The target is a DUF2577 domain-containing protein from Clostridium, possibly just one domain of it.

Target sequence: MFKDRENIAPPNFLIGKVVTLDPIKISINNGAAYFTEGQNLKVCETLKTMTGTIIVNGESQTFSIKRDLNENDEILCFPLNNKYFIAFDKI

Starting nanobody, numbered sequentially like the target: QVQLQESGGGLVQAGGSLRLSCTYSGQDVEIIFIGWFRQAPGKERETVATIFFDDDETQYADAVKGRFTISRDNAKDTVYLEMNSLKPEDTAVYYCASFTIDRGRNPSWNWGQGTQVTVSS

A model of the two together, with the target as the first chain:
């Protein structure tokens, strides 16, 4: 049964638009509502600068990867519950 | 599914006031927010005001801040839009709409039929 493989509902992602960067604020559905980090938006760390440690020539080094997030960027979003949206990544 | 019904529209003189009501009903969904939206002839539909059901936090379009108030009466399952200091530019069909999430994490919109507000100069 081909359709049985799709019993788990697919994620119903939404496209949000970045309105501000500090704090990160996302608009959904052309400004129907705004979701702000620190209030009702959780932003995946991969959308931000990621940091880590790598070994180079036997010595521990730190690195960072800056994500180039800008106003009006489109963001793949998902409602987590009746309070929070999650911002996953740029598209 | 959520069903929505607007009422309270009409003709009013500039500077006047109206209160719109949006009665909602439905089962097995969580309402994230209800908003008021408007569409004037020849224009795109725009957001007017939004109220979040988790904490009753409100958001307003710049054009209506200080003049319009969105509120909720949970006992009556009704969201209101109090419109004061009305201007001819506020003339539009006003819609309420809910943004909901079901248990399977599926967001959906449910729209009312709209109510006409006409502000004469």
């Amino acid at each position: 049964m081909f359709k049985d493989r799709e019993n788990i509902a697919p994620p119903n992602f939404l496209i949000g638009k970045v309105v501000t960067l500090d704090p990160i604020k996302i608009s959904i559905n052309n400004g129907a509502a705004y979701f702000t980090e620190g209030q009702n938006l959780k932003v995946c760390e991969t959308l931000k600068t990621m940091t880590g440690t790598i070994i180079v020539n036997g010595e521990s080094q730190t690195f960072s990867i800056k994500r180039d997030l800008n106003e009006n960027d489109e963001i793949l979003c998902f409602p987590l519950n009746n309070k929070y949206f999650i911002a996953f990544d740029k598209i | 599914q959520v069903q929505l019904q607007e009422s309270g529209g009409g003709l009013v003189q500039a500077g006047g006031s109206l209160r719109l009501s949006c009665t909602y009903s439905g089962q097995d969904v969580e309402i994230i927010f209800i908003g008021w939206f408007r569409q004037a002839p020849g224009k795109e539909r725009e957001t007017v005001a939004t109220i979040f059901f988790d904490d009753d936090e409100t958001q307003y379009a710049d054009a209506v801040k200080g003049r319009f108030t969105i509120s909720r009466d949970n006992a009556k399952d009704t969201v209101y839009l109090e419109m004061n200091s009305l201007k001819p530019e506020d003339t539009a069909v006003y819609y309420c709409a809910s943004f909901t999430i079901d248990r399977g994490r599926n967001p959906s919109w449910n729209w009312g039929q709209g109510t006409q507000v006409t502000v004469s100069s």

All structures here are computed, and each mutation's effect is inferred from those predictions rather than measured.

The first step, R105G+W109F, is disfavored by the calculation. In the binder's CDR3, Gly105 gains a backbone hydrogen bond to target Asn12, and Phe109 still meets target Asn29 and Ala32. However, binder Thr47 loses its hydrogen bond to the backbone of target Ala32, and binder Pro107 leaves target Asn12. Either mutation could be responsible, and the starting design stays.

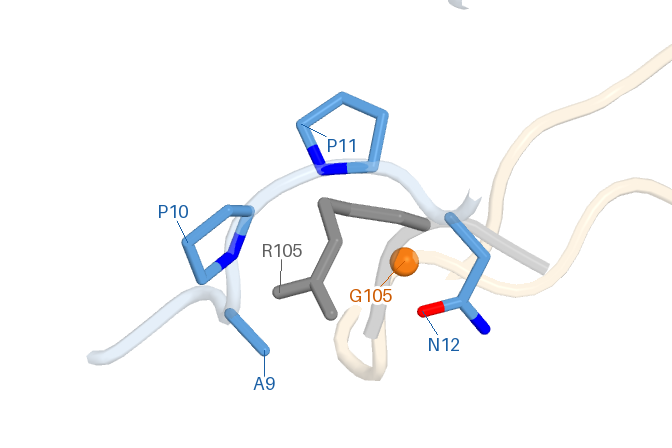
R105G near target Ala9 to Asn12, with the old binder overlaid on the new pose; old side chains are gray, new ones orange and target residues blue. Dashes in these pictures mark polar contacts in a single prediction; a bond that most other predictions lack is treated as absent in the text.

With E30W+R105K, predicted affinity decreases. Trp30 in CDR1 rests against target Asn82 just as glutamate did, while Lys105 gives up arginine's faint touch on target Asn12 and Phe78. The large ring finds no new partner, and the pair is dropped.

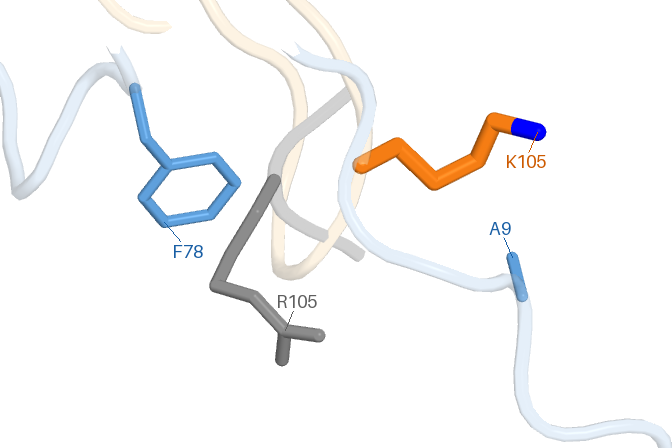
R105K with target Ala9 and Phe78.

Next comes D54R+F99T+R105K, and the modelled interface deteriorates sharply. The binder cannot be placed reliably, so explanations are tentative. Arg54 in CDR2 would bring a positive charge beside target Lys83, and Thr99 in CDR3 may be too small and polar to cover target Leu14, Ile28 and Phe85 as phenylalanine does.

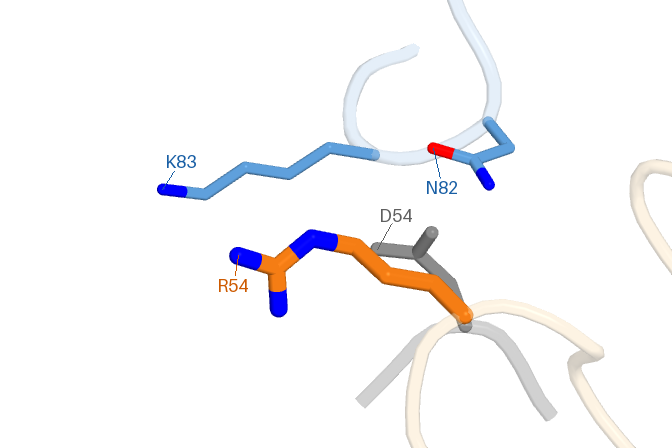
D54R with target Asn82 and Lys83.

F52W+D54R+E57D, all in CDR2, is strongly disfavored. Again no dependable complex emerges. Binder Phe52 had rested on target Phe35, where tryptophan might not fit, and binder Glu57 only grazed target Gln39. The recurrence of Arg54 casts suspicion on it without isolating it.

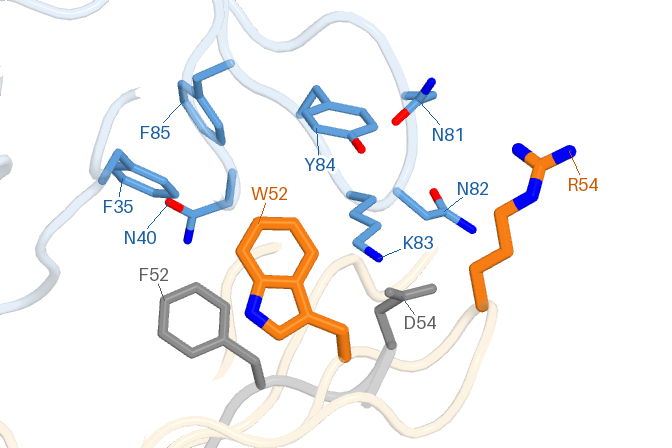
F52W and D54R with target Phe35, Asn40 and Asn81 to Phe85.

Under D54E+E57Y+G104R, predicted affinity decreases. Binder Glu54 reaches target Asn82 as well as Lys83, Tyr57 hydrogen-bonds to target Gln39, and binder Asp55 forms a salt bridge with target Lys83. Arg104 merely brushes the target. Against these gains, binder Thr50 loses its hydrogen bond to the backbone of target Ala32, which may matter more.

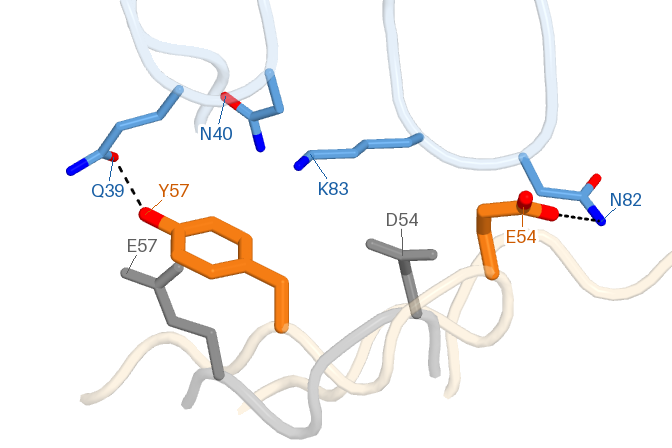
D54E and E57Y with target Gln39, Asn40, Asn82 and Lys83.

R105M alone leaves the modelled interface essentially unchanged. Methionine settles against target Pro79 and Leu80, where arginine had only skimmed Asn12 and Phe78. Added packing at this position brings no evident benefit, so the starting design remains the best so far.

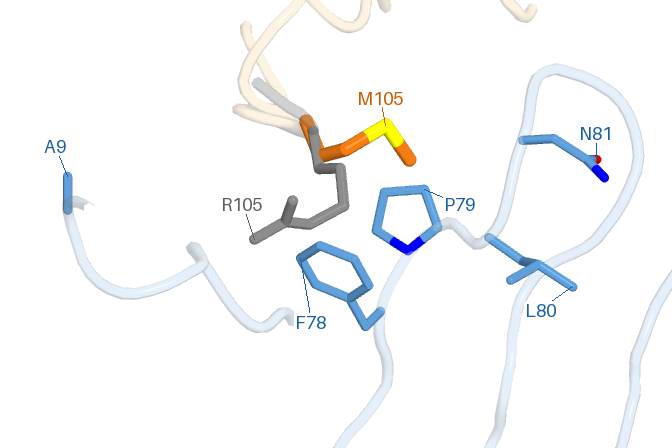
R105M with target Ala9 and Phe78 to Asn81.

The next step is D54H, and predicted affinity increases. Histidine lies against target Lys83 as aspartate did, and binder Arg105 now packs against target Leu80. A negative charge is evidently not required opposite this lysine; a mostly neutral ring may sit well along its hydrocarbon stem. His54 is carried forward.

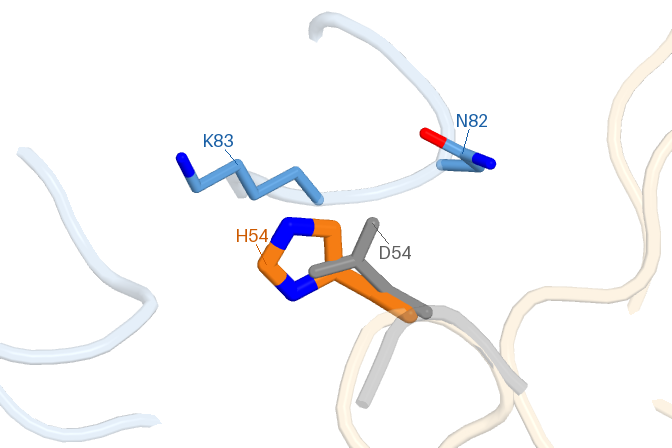
D54H with target Asn82 and Lys83.

On that background, I32T+W109Y makes the modelled interface deteriorate greatly. Thr32 in CDR1 loses isoleucine's contact with target Pro79 and hardly reaches Asn82, while Tyr109 keeps target Ala32 but loses Asn29. Binder Glu30 also parts from target Asn82, and binder Arg105 from target Leu80. With contacts lost in several places, blame cannot be assigned, and the pair is discarded.

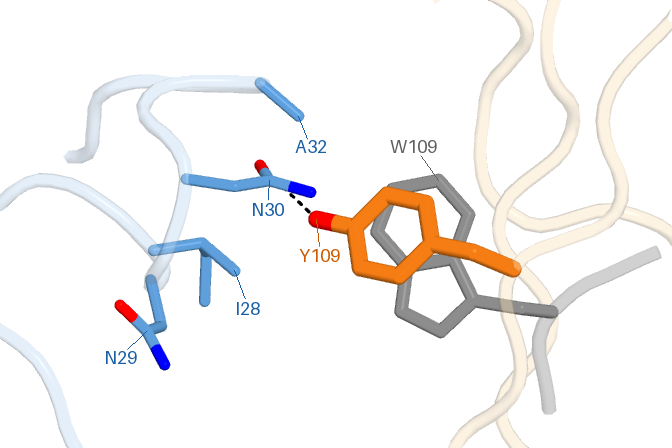
W109Y with target Ile28, Asn29, Asn30 and Ala32.

V29S+N106R+P107I is favored by the calculation. In CDR3, Pro107 had touched only target Asn12, whereas Ile107 packs against target Phe13, Leu14 and Pro79 and makes a backbone hydrogen bond with Pro11. Unlike proline, isoleucine has a backbone NH to donate, which plausibly helps. Arg106 trades a hydrogen bond to target Asn12 for packing on Pro10, and CDR1 position 29 has no stable contact before or after. All three mutations enter the best design so far, their separate contributions unresolved.

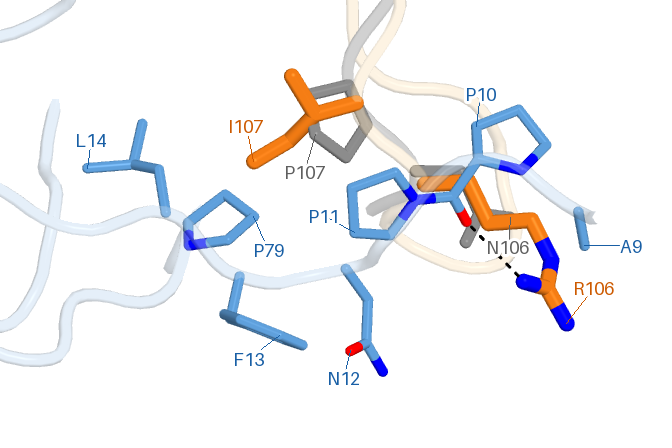
P107I and N106R with target Ala9 to Leu14 and Pro79.

With R106N+W109F, the modelled interface deteriorates. The restored Asn106 loses target Pro10 without recovering its earlier hydrogen bond, and Phe109 retains target Ala32 but not Asn29. Each mutation removes a contact, so either could contribute, and neither is kept.

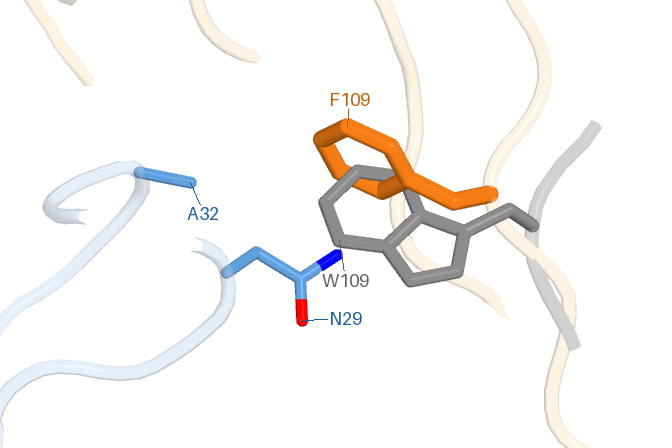
W109F with target Asn29 and Ala32.

For E30L+F99Y+I107R, predicted affinity falls steeply, and no trustworthy pose is found. Leu30 cannot make glutamate's side-chain hydrogen bond to target Asn82. Tyr99 would bring a hydroxyl, and Arg107 a charge, into the hydrophobic patch around target Leu14. Burying polar groups without partners is costly, a plausible but unproven cause.

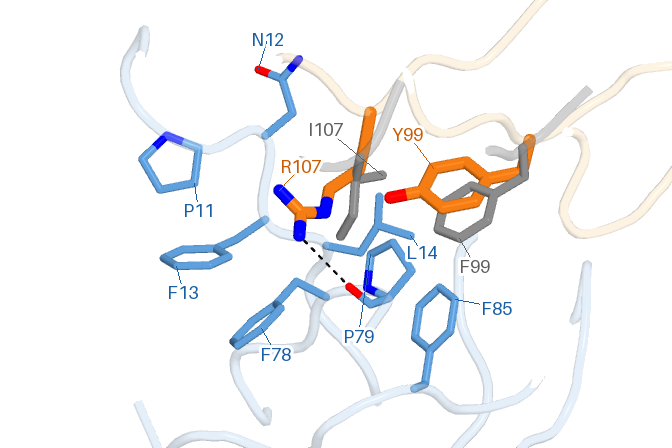
I107R and F99Y with target Pro11 to Leu14, Phe78, Pro79 and Phe85.

W109Y by itself is disfavored. Tyrosine gains a hydrogen bond to target Asn29 but loses Ala32, whereas tryptophan packs against both. This isolates a preference for Trp109, probably for its broad ring. Since phenylalanine kept both contacts in the first step, simply touching both residues may not be enough.

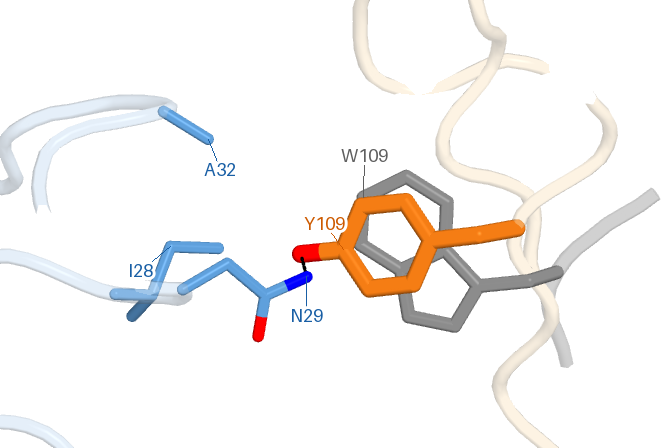
W109Y with target Ile28, Asn29 and Ala32.

H54Y+F99W produces no appreciable change in predicted affinity. Binder Tyr54 lies against target Lys83 as histidine does. Trp99 keeps target Leu14, Ile28 and Phe85 and adds Phe35, but binder Ile107 loses target Leu14. The larger rings appear tolerated together, and the best design so far stands.

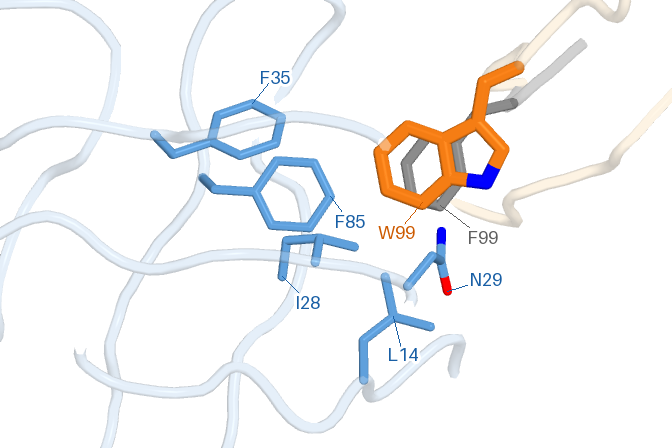
F99W with target Leu14, Ile28, Asn29, Phe35 and Phe85.

The calculation is similarly indifferent to F99M+R106Y. Binder Met99 covers the same target residues as phenylalanine, suggesting that hydrophobic bulk matters more here than aromaticity. Tyr106 contacts target Ala9 instead of Pro10, and binder Glu30 loses its hydrogen bond to target Asn82. Neither mutation is retained.

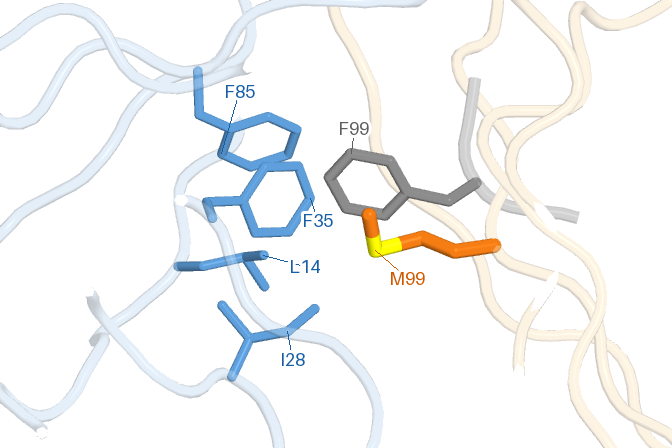
F99M with target Leu14, Ile28, Phe35 and Phe85.

With I32T+I101V, the modelled interface improves. Binder Ile32 had touched only target Asn82; threonine also packs against Phe35 and hydrogen-bonds to the Asn82 backbone. Val101 in CDR3, although smaller than isoleucine, extends its contacts from target Pro79 to Asn81, Asn82 and Phe85. The backbones of binder Ser29 and Ile31 now hydrogen-bond to target Asn82, while binder Glu30 lets go. Smaller side chains may allow closer seating, but I32T fared badly alongside W109Y, so its value may depend on context. Both mutations are kept.

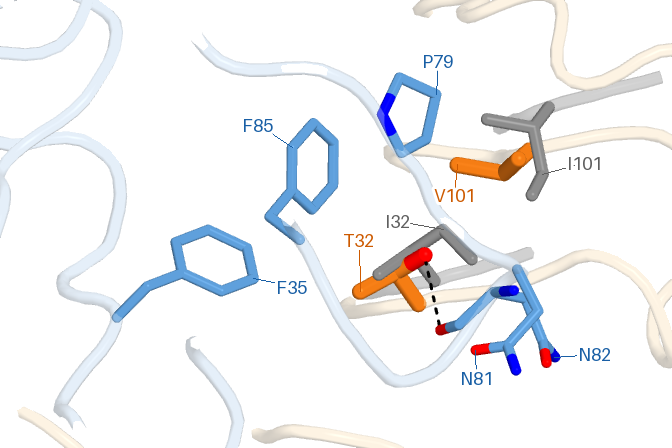
I101V and I32T with target Phe35, Pro79, Asn81, Asn82 and Phe85.

E30T+T32P is heavily disfavored, leaving no credible model of the complex. Binder Glu30 had been only marginally in contact with target Asn82. Pro32 removes threonine's hydroxyl and backbone NH and constrains CDR1, which could disrupt the hydrogen bonds around that asparagine, though Thr30 may share the blame.

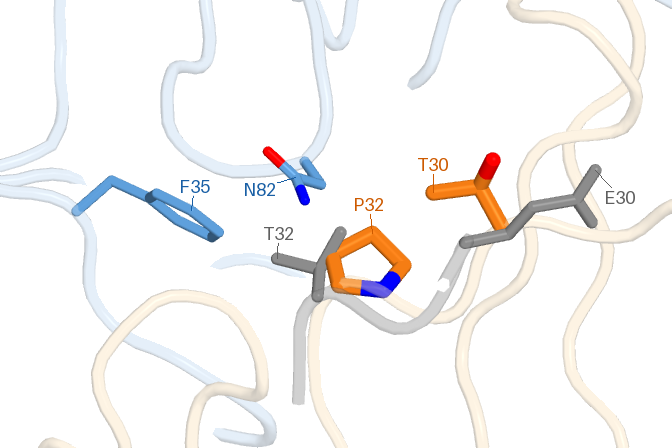
T32P and E30T with target Phe35 and Asn82.

The best design overall carries V29S+I32T+D54H+I101V+N106R+P107I. Its predicted affinity is far higher than that of the starting nanobody, although confidence in its modelled interface is only moderate.

Final sequence: QVQLQESGGGLVQAGGSLRLSCTYSGQDSEITFIGWFRQAPGKERETVATIFFHDDETQYADAVKGRFTISRDNAKDTVYLEMNSLKPEDTAVYYCASFTVDRGRRISWNWGQGTQVTVSS

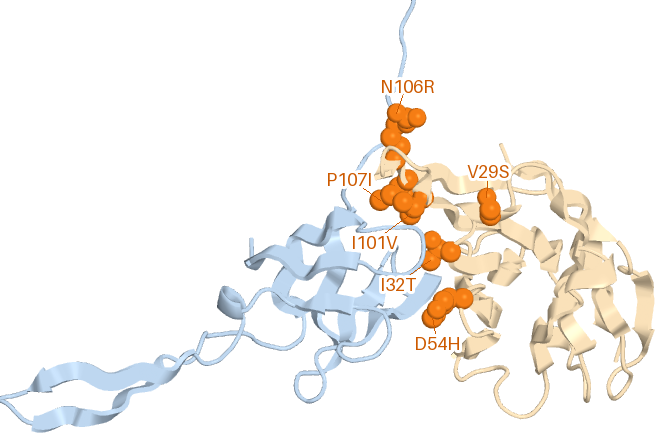
The final complex, with the target pale blue, the binder pale orange and side chains that differ from the start as orange spheres.

For this target, the predictions favor hydrophobic coverage of Leu14, Ile28, Pro79 and Phe85 by the binder's CDR3. Position 99 suits a large nonpolar side chain, with phenylalanine, methionine and tryptophan all apparently acceptable. Valine at 101 and isoleucine at 107 complete the cover, the latter also bonding to the backbone of target Pro11. Tryptophan is preferred at binder position 109, against target Asn29 and Ala32.

Beside this core, binder Phe33 and Phe52 pack against target Ala33 and Phe35, while binder Thr47, Thr50 and Gln59 hydrogen-bond to the target backbone at Gly31, Ala32 and Tyr34. CDR1 holds target Asn82 through its backbone and a small polar Thr32, which was favored together with Val101. Opposite target Lys83, the calculation favors histidine at binder position 54 and seems to tolerate tyrosine. Binder positions 105 and 106 appear more permissive.

The predictions argue against smaller rings at binder position 109. Less certainly, since these were tried only in combinations, they argue against arginine at 54 or 107, hydroxyl-bearing residues at 99, proline at 32, and gaining peripheral contacts at the expense of hydrogen bonds to the backbone of target Ala32.